The target is a metallopeptidase domain-containing protein, possibly a single domain of it, and the binder is a nanobody.

Target sequence: MDFPRKLAESDALADVFELVKRAVDAVLGRNRGGLMLALADLGNSPQGFLGAFYPIASNVIVMNKVPLVRIRETNPELYRHYAFYVLLHEYLHALGFVDELACREQARRIAETLFGPEHLVTQVATDFSRFFPSLVFPDAAWQPQELSLEFVPGFDRGSASYFR

Starting nanobody: QVQLVESGGGLVQPGGSLRLSCAASGFTISIYTMGWYRQAPGKQRELVARFLGNVLTNYADSVKGRFTISGDNAKNTVYLQMNSLKPEDTAVYYCNAERPRGAGPPRREDYWGQGTQVTVSS

A model of the two together, with the target as the first chain:
């Protein structure tokens, strides 16, 4: 599969996630289904910007909508690379890669293997914090009082594909 | 500074009830998976209950139907309502905040409280 081309053709977050699943299967031979994606305000901080998280033993990836909005406003060319890496990171957690350093290294290896060392996906996977301060609202910080979820329709469509 | 302070423990007869509280400071509990763990003398610490808003709730099989975890985000506090208590529930109960593990934030350890003793005895 031509992963750089397929990523460039991806549109919705659900489409990006289908490519993430293919990438992990191609490199690790691992997969799972039964996942949902929720968008939420997870706050904004120059030092602690959270892109997404996966609550252990759950079926939900929670993605921060704050950087998604910011990327679309300031550097939309990074949107697919950001979305791919963030979803890859959380999918690896959902597969049981719970240690953050191990998870980041595995994401970097998958990106390098399928996209090459110079591709923006691989660069984001290598040094996420380099892109972090430039993509957030550096002069405004907040944390939400409630976790208000907006579920993305059509997420994880290929979960039944393990019979294919 | 981050703190988790448990309260509400004590001595209770079998069949009785207690409500534990865990007051958090230094962070907002809304995006943390908050939980209760317990440790009886000579045993390993075990999960009792954990939850993240309406996203997930997990209970140990030994407490299902008797214990309820809940939260009050306005008070930044998590509760454990314990009903139908049994002698085997005797333990030190610890509050835990599982840091959101995900893309972006610097790594930090989970937060733990100091514990509150629950003793169920005739």
């Amino acid at each position: 599969m031509d992963f750089p081309r397929k990523l460039a053709e991806s549109d919705a977050l659900a489409d990006v996630f289908e490519l993430v699943k293919r990438a992990v299967d191609a490199v690790l031979g691992r997969n799972r289904g039964g996942l949902m994606l929720a968008l939420a305000d997870l706050g904004n901080s120059p030092q602690g910007f959270l892109g997404a998280f996966y609550p252990i033993a759950s079926n939900v990836i929670v993605m921060n909508k704050v950087p998604l909005v910011r990327i679309r406003e300031t550097n939309p060319e990074l949107y697919r690379h950001y979305a791919f890496y963030v979803l890859l990171h959380e999918y690896l957690h959902a597969l049981g890669f719970v240690d953050e350093l191990a998870c980041r290294e595995q994401a970097r290896r998958i990106a390098e293997t399928l996209f090459g060392p110079e591709h923006l996906v691989t660069q984001v996977a290598t040094d996420f914090s380099r892109f972090f301060p430039s993509l957030v609202f550096p002069d405004a910080a907040w944390q939400p009082q409630e976790l208000s979820l907006e579920f993305v329709p059509g997420f994880d469509r290929g979960s039944a594909s393990y019979f294919r | 500074q981050v703190q988790l302070v448990e309260s509400g423990g004590g001595l209770v007869q079998p069949g009785g009830s207690l409500r534990l509280s865990c007051a958090a400071s230094g962070f907002t509990i809304s995006i943390y998976t908050m939980g209760w763990y317990r440790q009886a003398p000579g045993k390993q610490r075990e999960l009792v209950a954990r939850f993240l808003g309406n996203v997930l709730t997990n209970y140990a099989d030994s407490v299902k139907g008797r214990f309820t975890i809940s939260g009050d985000n306005a008070k930044n506090t998590v509760y454990l309502q314990m009903n139908s208590l049994k002698p085997e529930d005797t333990a030190v109960y610890y509050c835990n905040a599982e840091r959101p593990r995900g893309a972006g934030p610097p790594r930090r350890e989970d937060y733990w409280g100091q514990g509150t003793q629950v003793t169920v005895s005739s």

With each chain numbered sequentially, the target's site comprises loops from Asp41 to Ser58 and Gln143 to Phe151, a strand bearing Val60, and helical residues including His89, Glu90 and Glu100. The nanobody's CDR1 lies near target Pro144, CDR2 covers Phe53 and Pro55, and CDR3 reaches Gly51, Ala52 and the helices. Nothing here is measured: every structure and outcome is a prediction. Each design is compared with the best so far, called the parent sequence.

Q: What does Asn54Phe do in CDR2?

A: Predicted affinity decreases sharply. Binder Asn54 has no lasting target contact, and the mutant cannot be placed reliably, so contacts do not explain the loss.

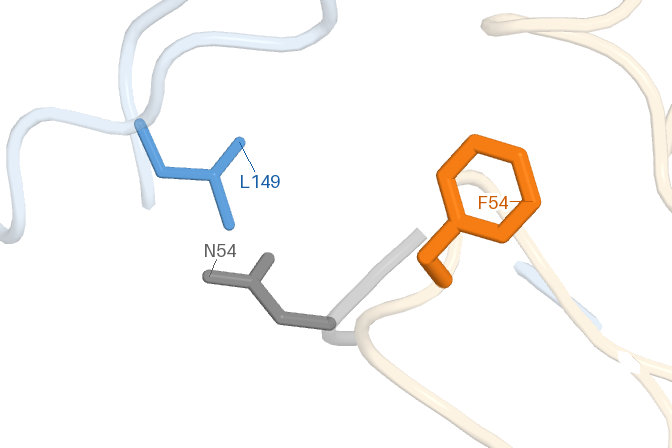
Asn54Phe is overlaid on the parent's pose near target Leu149, with the old side chain gray, the new one orange and the target blue. In every panel, a dashed line is a polar contact in that particular model; a bond that most other predictions lack is treated as absent in the text.

Q: How does Leu56Gly, also in CDR2, fare?

A: It underperforms in silico. Binder Leu56 rests against target Ser58, whereas the mutant's position is uncertain. Glycine removes that side chain and may also loosen the loop.

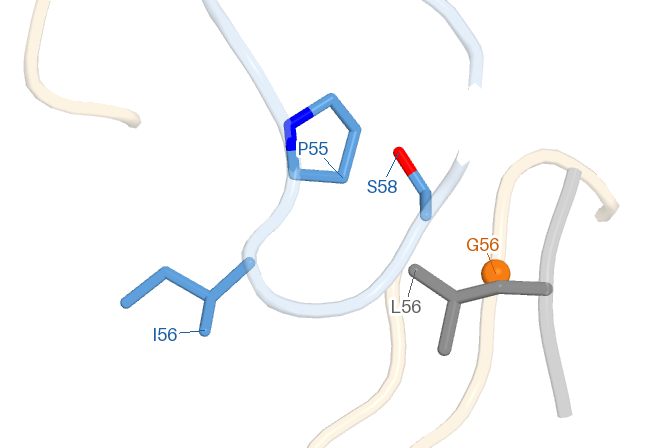
Leu56Gly is shown with target Pro55, Ile56 and Ser58.

Q: What if Leu52Tyr in CDR2 joins Pro100Val, Gly104Phe and Pro105Glu in CDR3?

A: The design is far less likely to bind, by the model. In the parent, binder Leu52 and Pro100 make nonpolar contacts around target Phe53, while Gly104 and Pro105 only graze Phe49 and its surroundings. No dependable complex emerges, and this design cannot separate the mutations' effects.

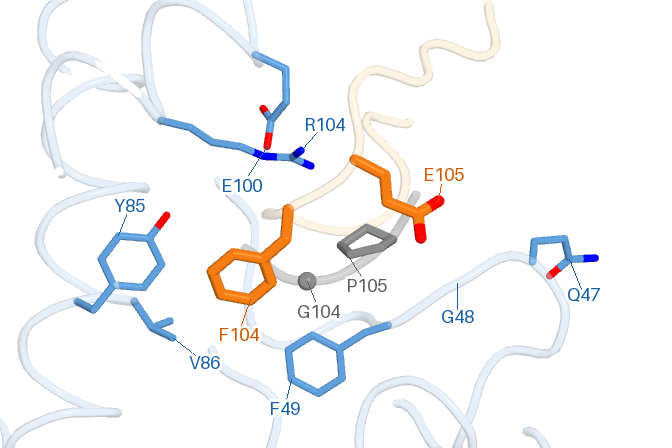
Gly104Phe and Pro105Glu appear with target Phe49, Tyr85, Val86 and Arg104.

Q: What follows from Ser30Asn, Arg50Leu, Glu98Lys and Gly102Met, spread across the CDRs?

A: Predicted affinity decreases. Binder Asn30 keeps serine's hydrogen bond to target Pro144, but Leu50 trades arginine's bond to the Ile56 backbone for packing, and Lys98 also settles against Ile56. Binder Met102 meets target Phe49 and Gly51, its backbone bonding to Arg104 instead of Glu100. The nanobody shifts, and its Ala103 loses a backbone bond to target Gly51 and contact with Val86 and His89. That displacement may be the cost, though no one mutation can be blamed.

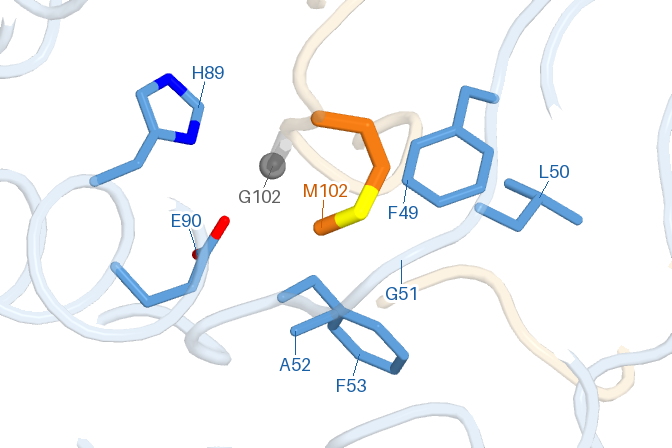
Gly102Met is drawn with target Phe49, Gly51, His89 and Glu90.

Q: What does Pro105Ser do in CDR3?

A: It outperforms the parent in silico and becomes the new parent sequence. Proline and serine both merely brush the surface around target Phe49, so contacts offer little explanation. Removing proline's ring may let the loop settle more comfortably.

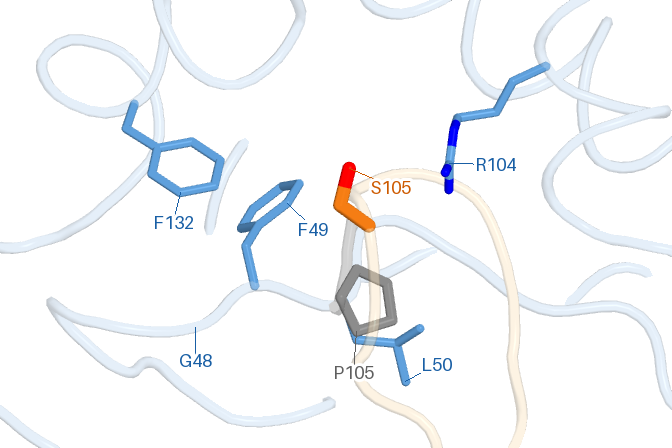
Pro105Ser is shown near target Gly48, Phe49, Arg104 and Phe132.

Q: How does Gly104Phe in CDR3 fare as a single mutation?

A: Predicted affinity decreases greatly. Where glycine makes only glancing contact, the ring lies against target Phe49, Tyr85, Val86 and Phe128, and CDR2 gains contacts too. However, binder Ala103 loses its backbone bond to target Gly51 and its packing against Val86. The added bulk seems to unseat its neighbour.

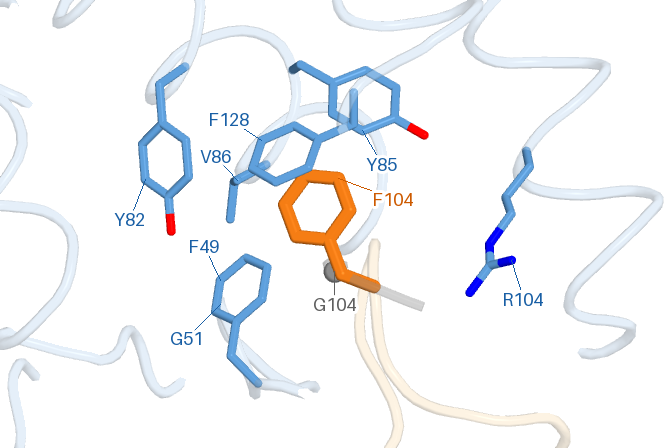
Gly104Phe appears among target Phe49, Tyr85, Val86 and Phe128.

Q: What about a smaller, polar side chain, with Gly104Asn?

A: This design is less likely to bind, by the model. Asparagine reaches target Phe128, but binder Ala103 again loses its bond to Gly51, despite gaining contact with Tyr85. The shared loss suggests that the loop needs glycine's small size or backbone freedom.

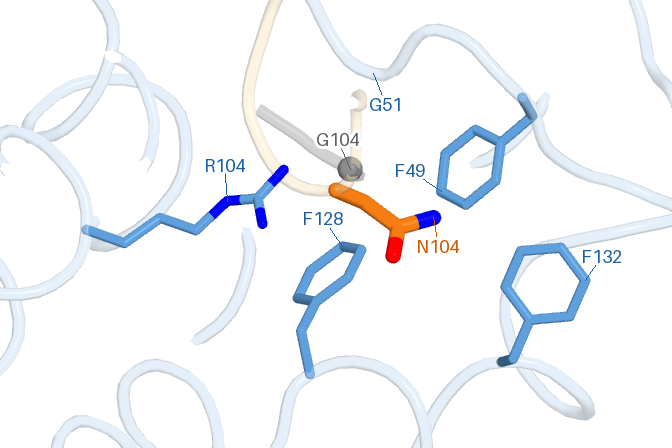
Gly104Asn is drawn with target Phe49, Gly51 and Phe128.

Q: What happens with Leu52Tyr alone in CDR2?

A: It underperforms in silico. Tyrosine touches target Phe53 and Leu147 just as leucine does, so the contacts leave the reason open. This nonpolar patch may suit a compact side chain without a hydroxyl.

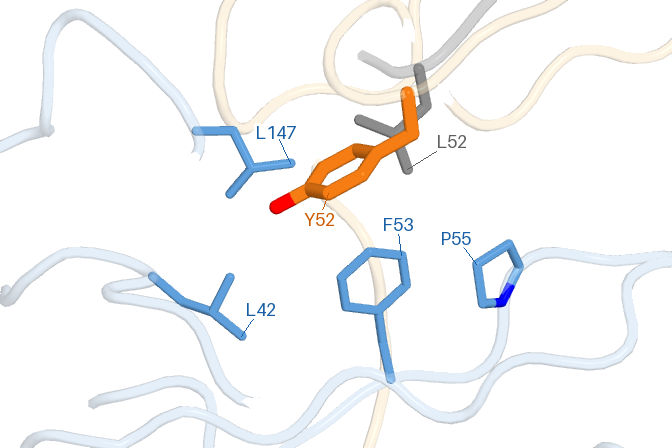
Leu52Tyr is shown with target Leu42, Phe53, Pro55 and Leu147.

Q: What if Thr28Leu in CDR1 accompanies Pro100Trp, Gly102His and Gly104Phe in CDR3?

A: Predicted affinity decreases steeply. In the parent, binder Thr28 hydrogen-bonds to target Gln143, Pro100 rests on Phe53, and the Gly102 backbone bonds to Glu100. The mutant finds no convincing placement. Gly104Phe is very costly alone and could suffice to explain this.

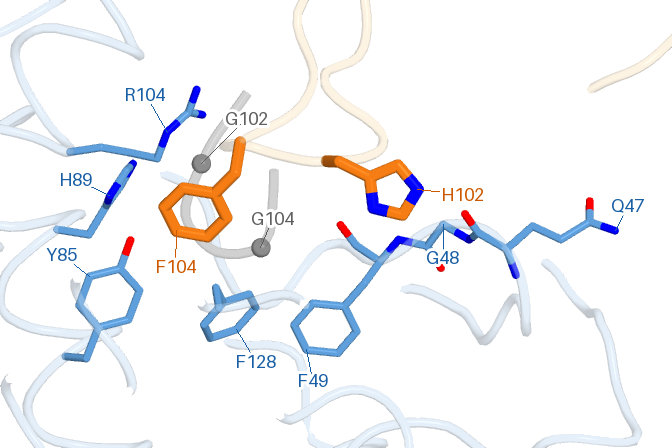
Gly102His and Gly104Phe are overlaid on the parent's pose near target Phe49, Tyr85, His89 and Phe128.

Q: How do Phe27Leu, Thr28Ser, Asn54Lys and Arg101Gln act together across the CDRs?

A: The design is less likely to bind, by the model. Binder Leu27 still skims target Gln143, and Gln101 keeps arginine's contact with Glu100. Binder Ser28 retains only its backbone bond to Gln143 but adds a bond to Pro144, while Lys54 loses faint contacts with Leu147 and Leu149. Removing a positive charge beside target Glu100 may matter, but that change is not isolated.

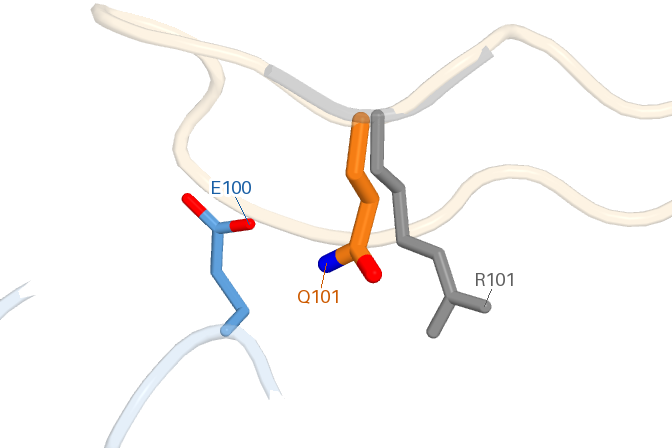
Arg101Gln appears beside target Glu100.

Q: What does an acidic side chain do in CDR3, with Gly104Asp?

A: It underperforms badly in silico. Aspartate presses against target Phe49 and Phe128, while binder Ala103 loses its backbone bonds to both Gly51 and Glu90. Placing a charge among aromatic rings probably adds to the cost of disturbing the loop.

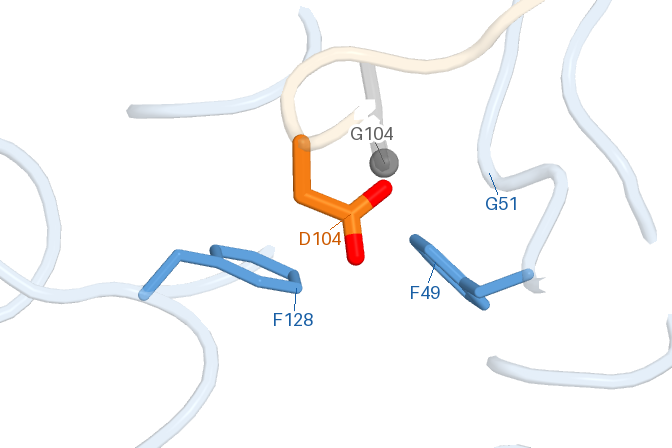
Gly104Asp is shown with target Phe49, Gly51 and Phe128.

Q: What comes of Ser30Asp in CDR1, Leu56Val in CDR2, and Gly104Leu and Pro106Ile in CDR3?

A: Predicted affinity decreases markedly. In the parent, binder Ser30 bonds to target Pro144, Leu56 lies against Pro55, and Pro106 grazes Phe49. The new complex is too uncertain to interpret, though the single mutations make the loss of Gly104 a likely contributor.

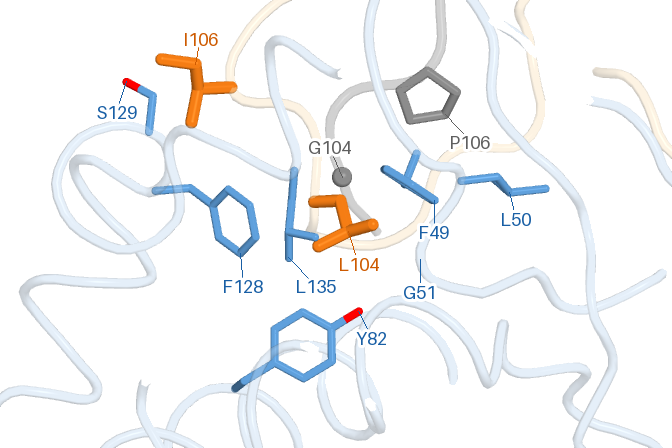
Gly104Leu and Pro106Ile are drawn with target Phe49, Gly51 and Phe128.

Q: How does Ser30Pro in CDR1 fare?

A: Predicted affinity is about unchanged, and the parent sequence stays. Proline gives up the hydrogen bond to target Pro144 and sits against Gln145 and Glu146, while binder framework residue Asn73 loses its bond to Gln145. Either these bonds contribute little or the packing compensates.

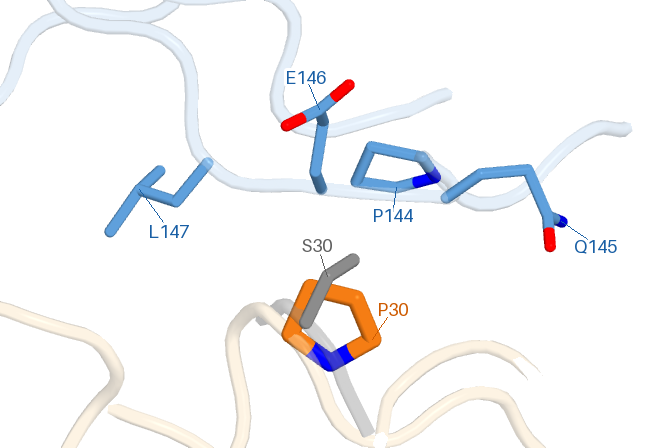
Ser30Pro appears with target Pro144, Gln145, Glu146 and Leu147.

Q: What if Ile31Tyr, Arg50Tyr, Gly102Tyr and Gly104Leu are combined across the CDRs?

A: The design is much less likely to bind, by the model. In the parent, binder Ile31 nestles against target Leu42, Gln143 and Pro144, Arg50 brushes Ile56, and Gly102 bonds to Glu100. No trustworthy arrangement is found for the mutant. Crowding at the CDR3 glycines is plausible, but the other mutations may contribute.

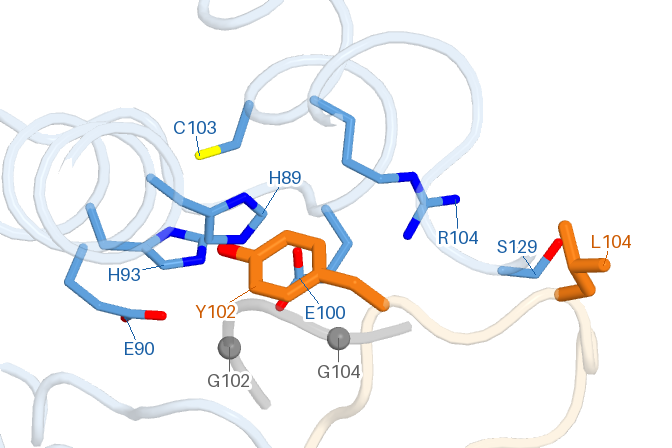
Gly102Tyr and Gly104Leu are overlaid on the parent's pose near target His89, Glu90, His93 and Glu100.

Q: What comes of Ser30Arg in CDR1, Asn54Gly and Val55Ile in CDR2, and Pro106Ile in CDR3?

A: Predicted affinity increases greatly, and this becomes the parent sequence. Binder Arg30 keeps the bond to target Pro144 and, with its longer reach, adds hydrogen bonds to Gln143 and the Leu42 backbone. Binder Ile55 extends valine's nonpolar contact with target Val60 and Leu149 to Pro55. Binder Ile106 meets target Gln47, where proline only skimmed Phe49, and Gly54 remains peripheral.

Elsewhere, binder Ile31 gains contact with target Phe53, Arg50 bonds to Ile56, and Arg101 pairs backbones with Tyr54, while Thr28 lets go of Gln143. The added bonds and packing probably explain the gain, but the credit belongs to the mutations as a group.

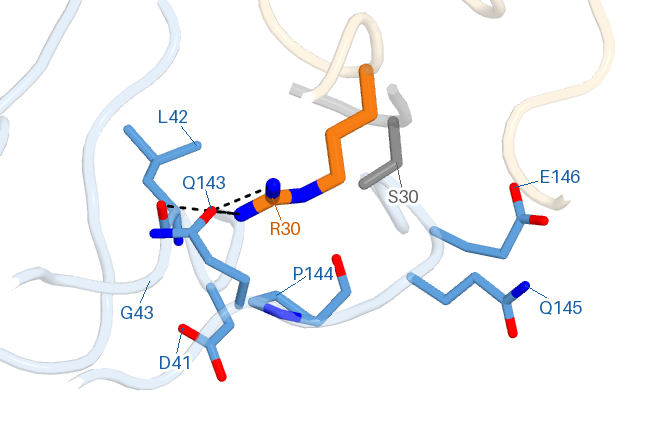
Ser30Arg is shown with target Leu42, Gln143, Pro144 and Glu146.

The best design overall carries Ser30Arg, Asn54Gly, Val55Ile, Pro105Ser and Pro106Ile. It far outperforms the starting nanobody in silico, and its interface is predicted with confidence.

Final sequence: QVQLVESGGGLVQPGGSLRLSCAASGFTIRIYTMGWYRQAPGKQRELVARFLGGILTNYADSVKGRFTISGDNAKNTVYLQMNSLKPEDTAVYYCNAERPRGAGSIRREDYWGQGTQVTVSS

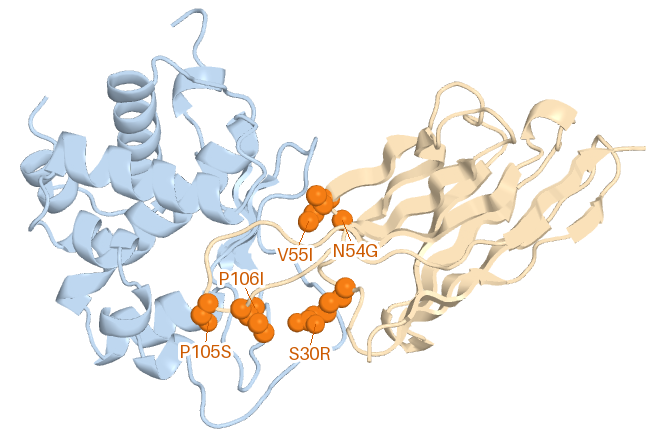
The whole final complex shows the target in pale blue and the binder in pale orange, with side chains that differ from the start as orange spheres.

Against this target, the predictions favor a CDR3 that engages largely through its backbone. Binder Arg101 bonds to target Tyr54, Gly102 to Glu100, Ala103 to Gly51, Ala52 and Glu90, and Ser105 to Phe49. Small residues appear to suit positions 102 to 105, with the clearest evidence for glycine at 104 and serine over proline at 105.

Around that loop, they favor moderately sized nonpolar side chains: binder Ile31, Leu52 and Pro100 around target Phe53, and Ile55 against Pro55, Val60 and Leu149. A long hydrogen-bond donor at binder position 30 is favored in combination with Gly54, Ile55 and Ile106. The predictions argue against tyrosine at 52, phenylalanine at 54, glycine at 56, and side chains at 104 that gain contact at the expense of Ala103's backbone bonds.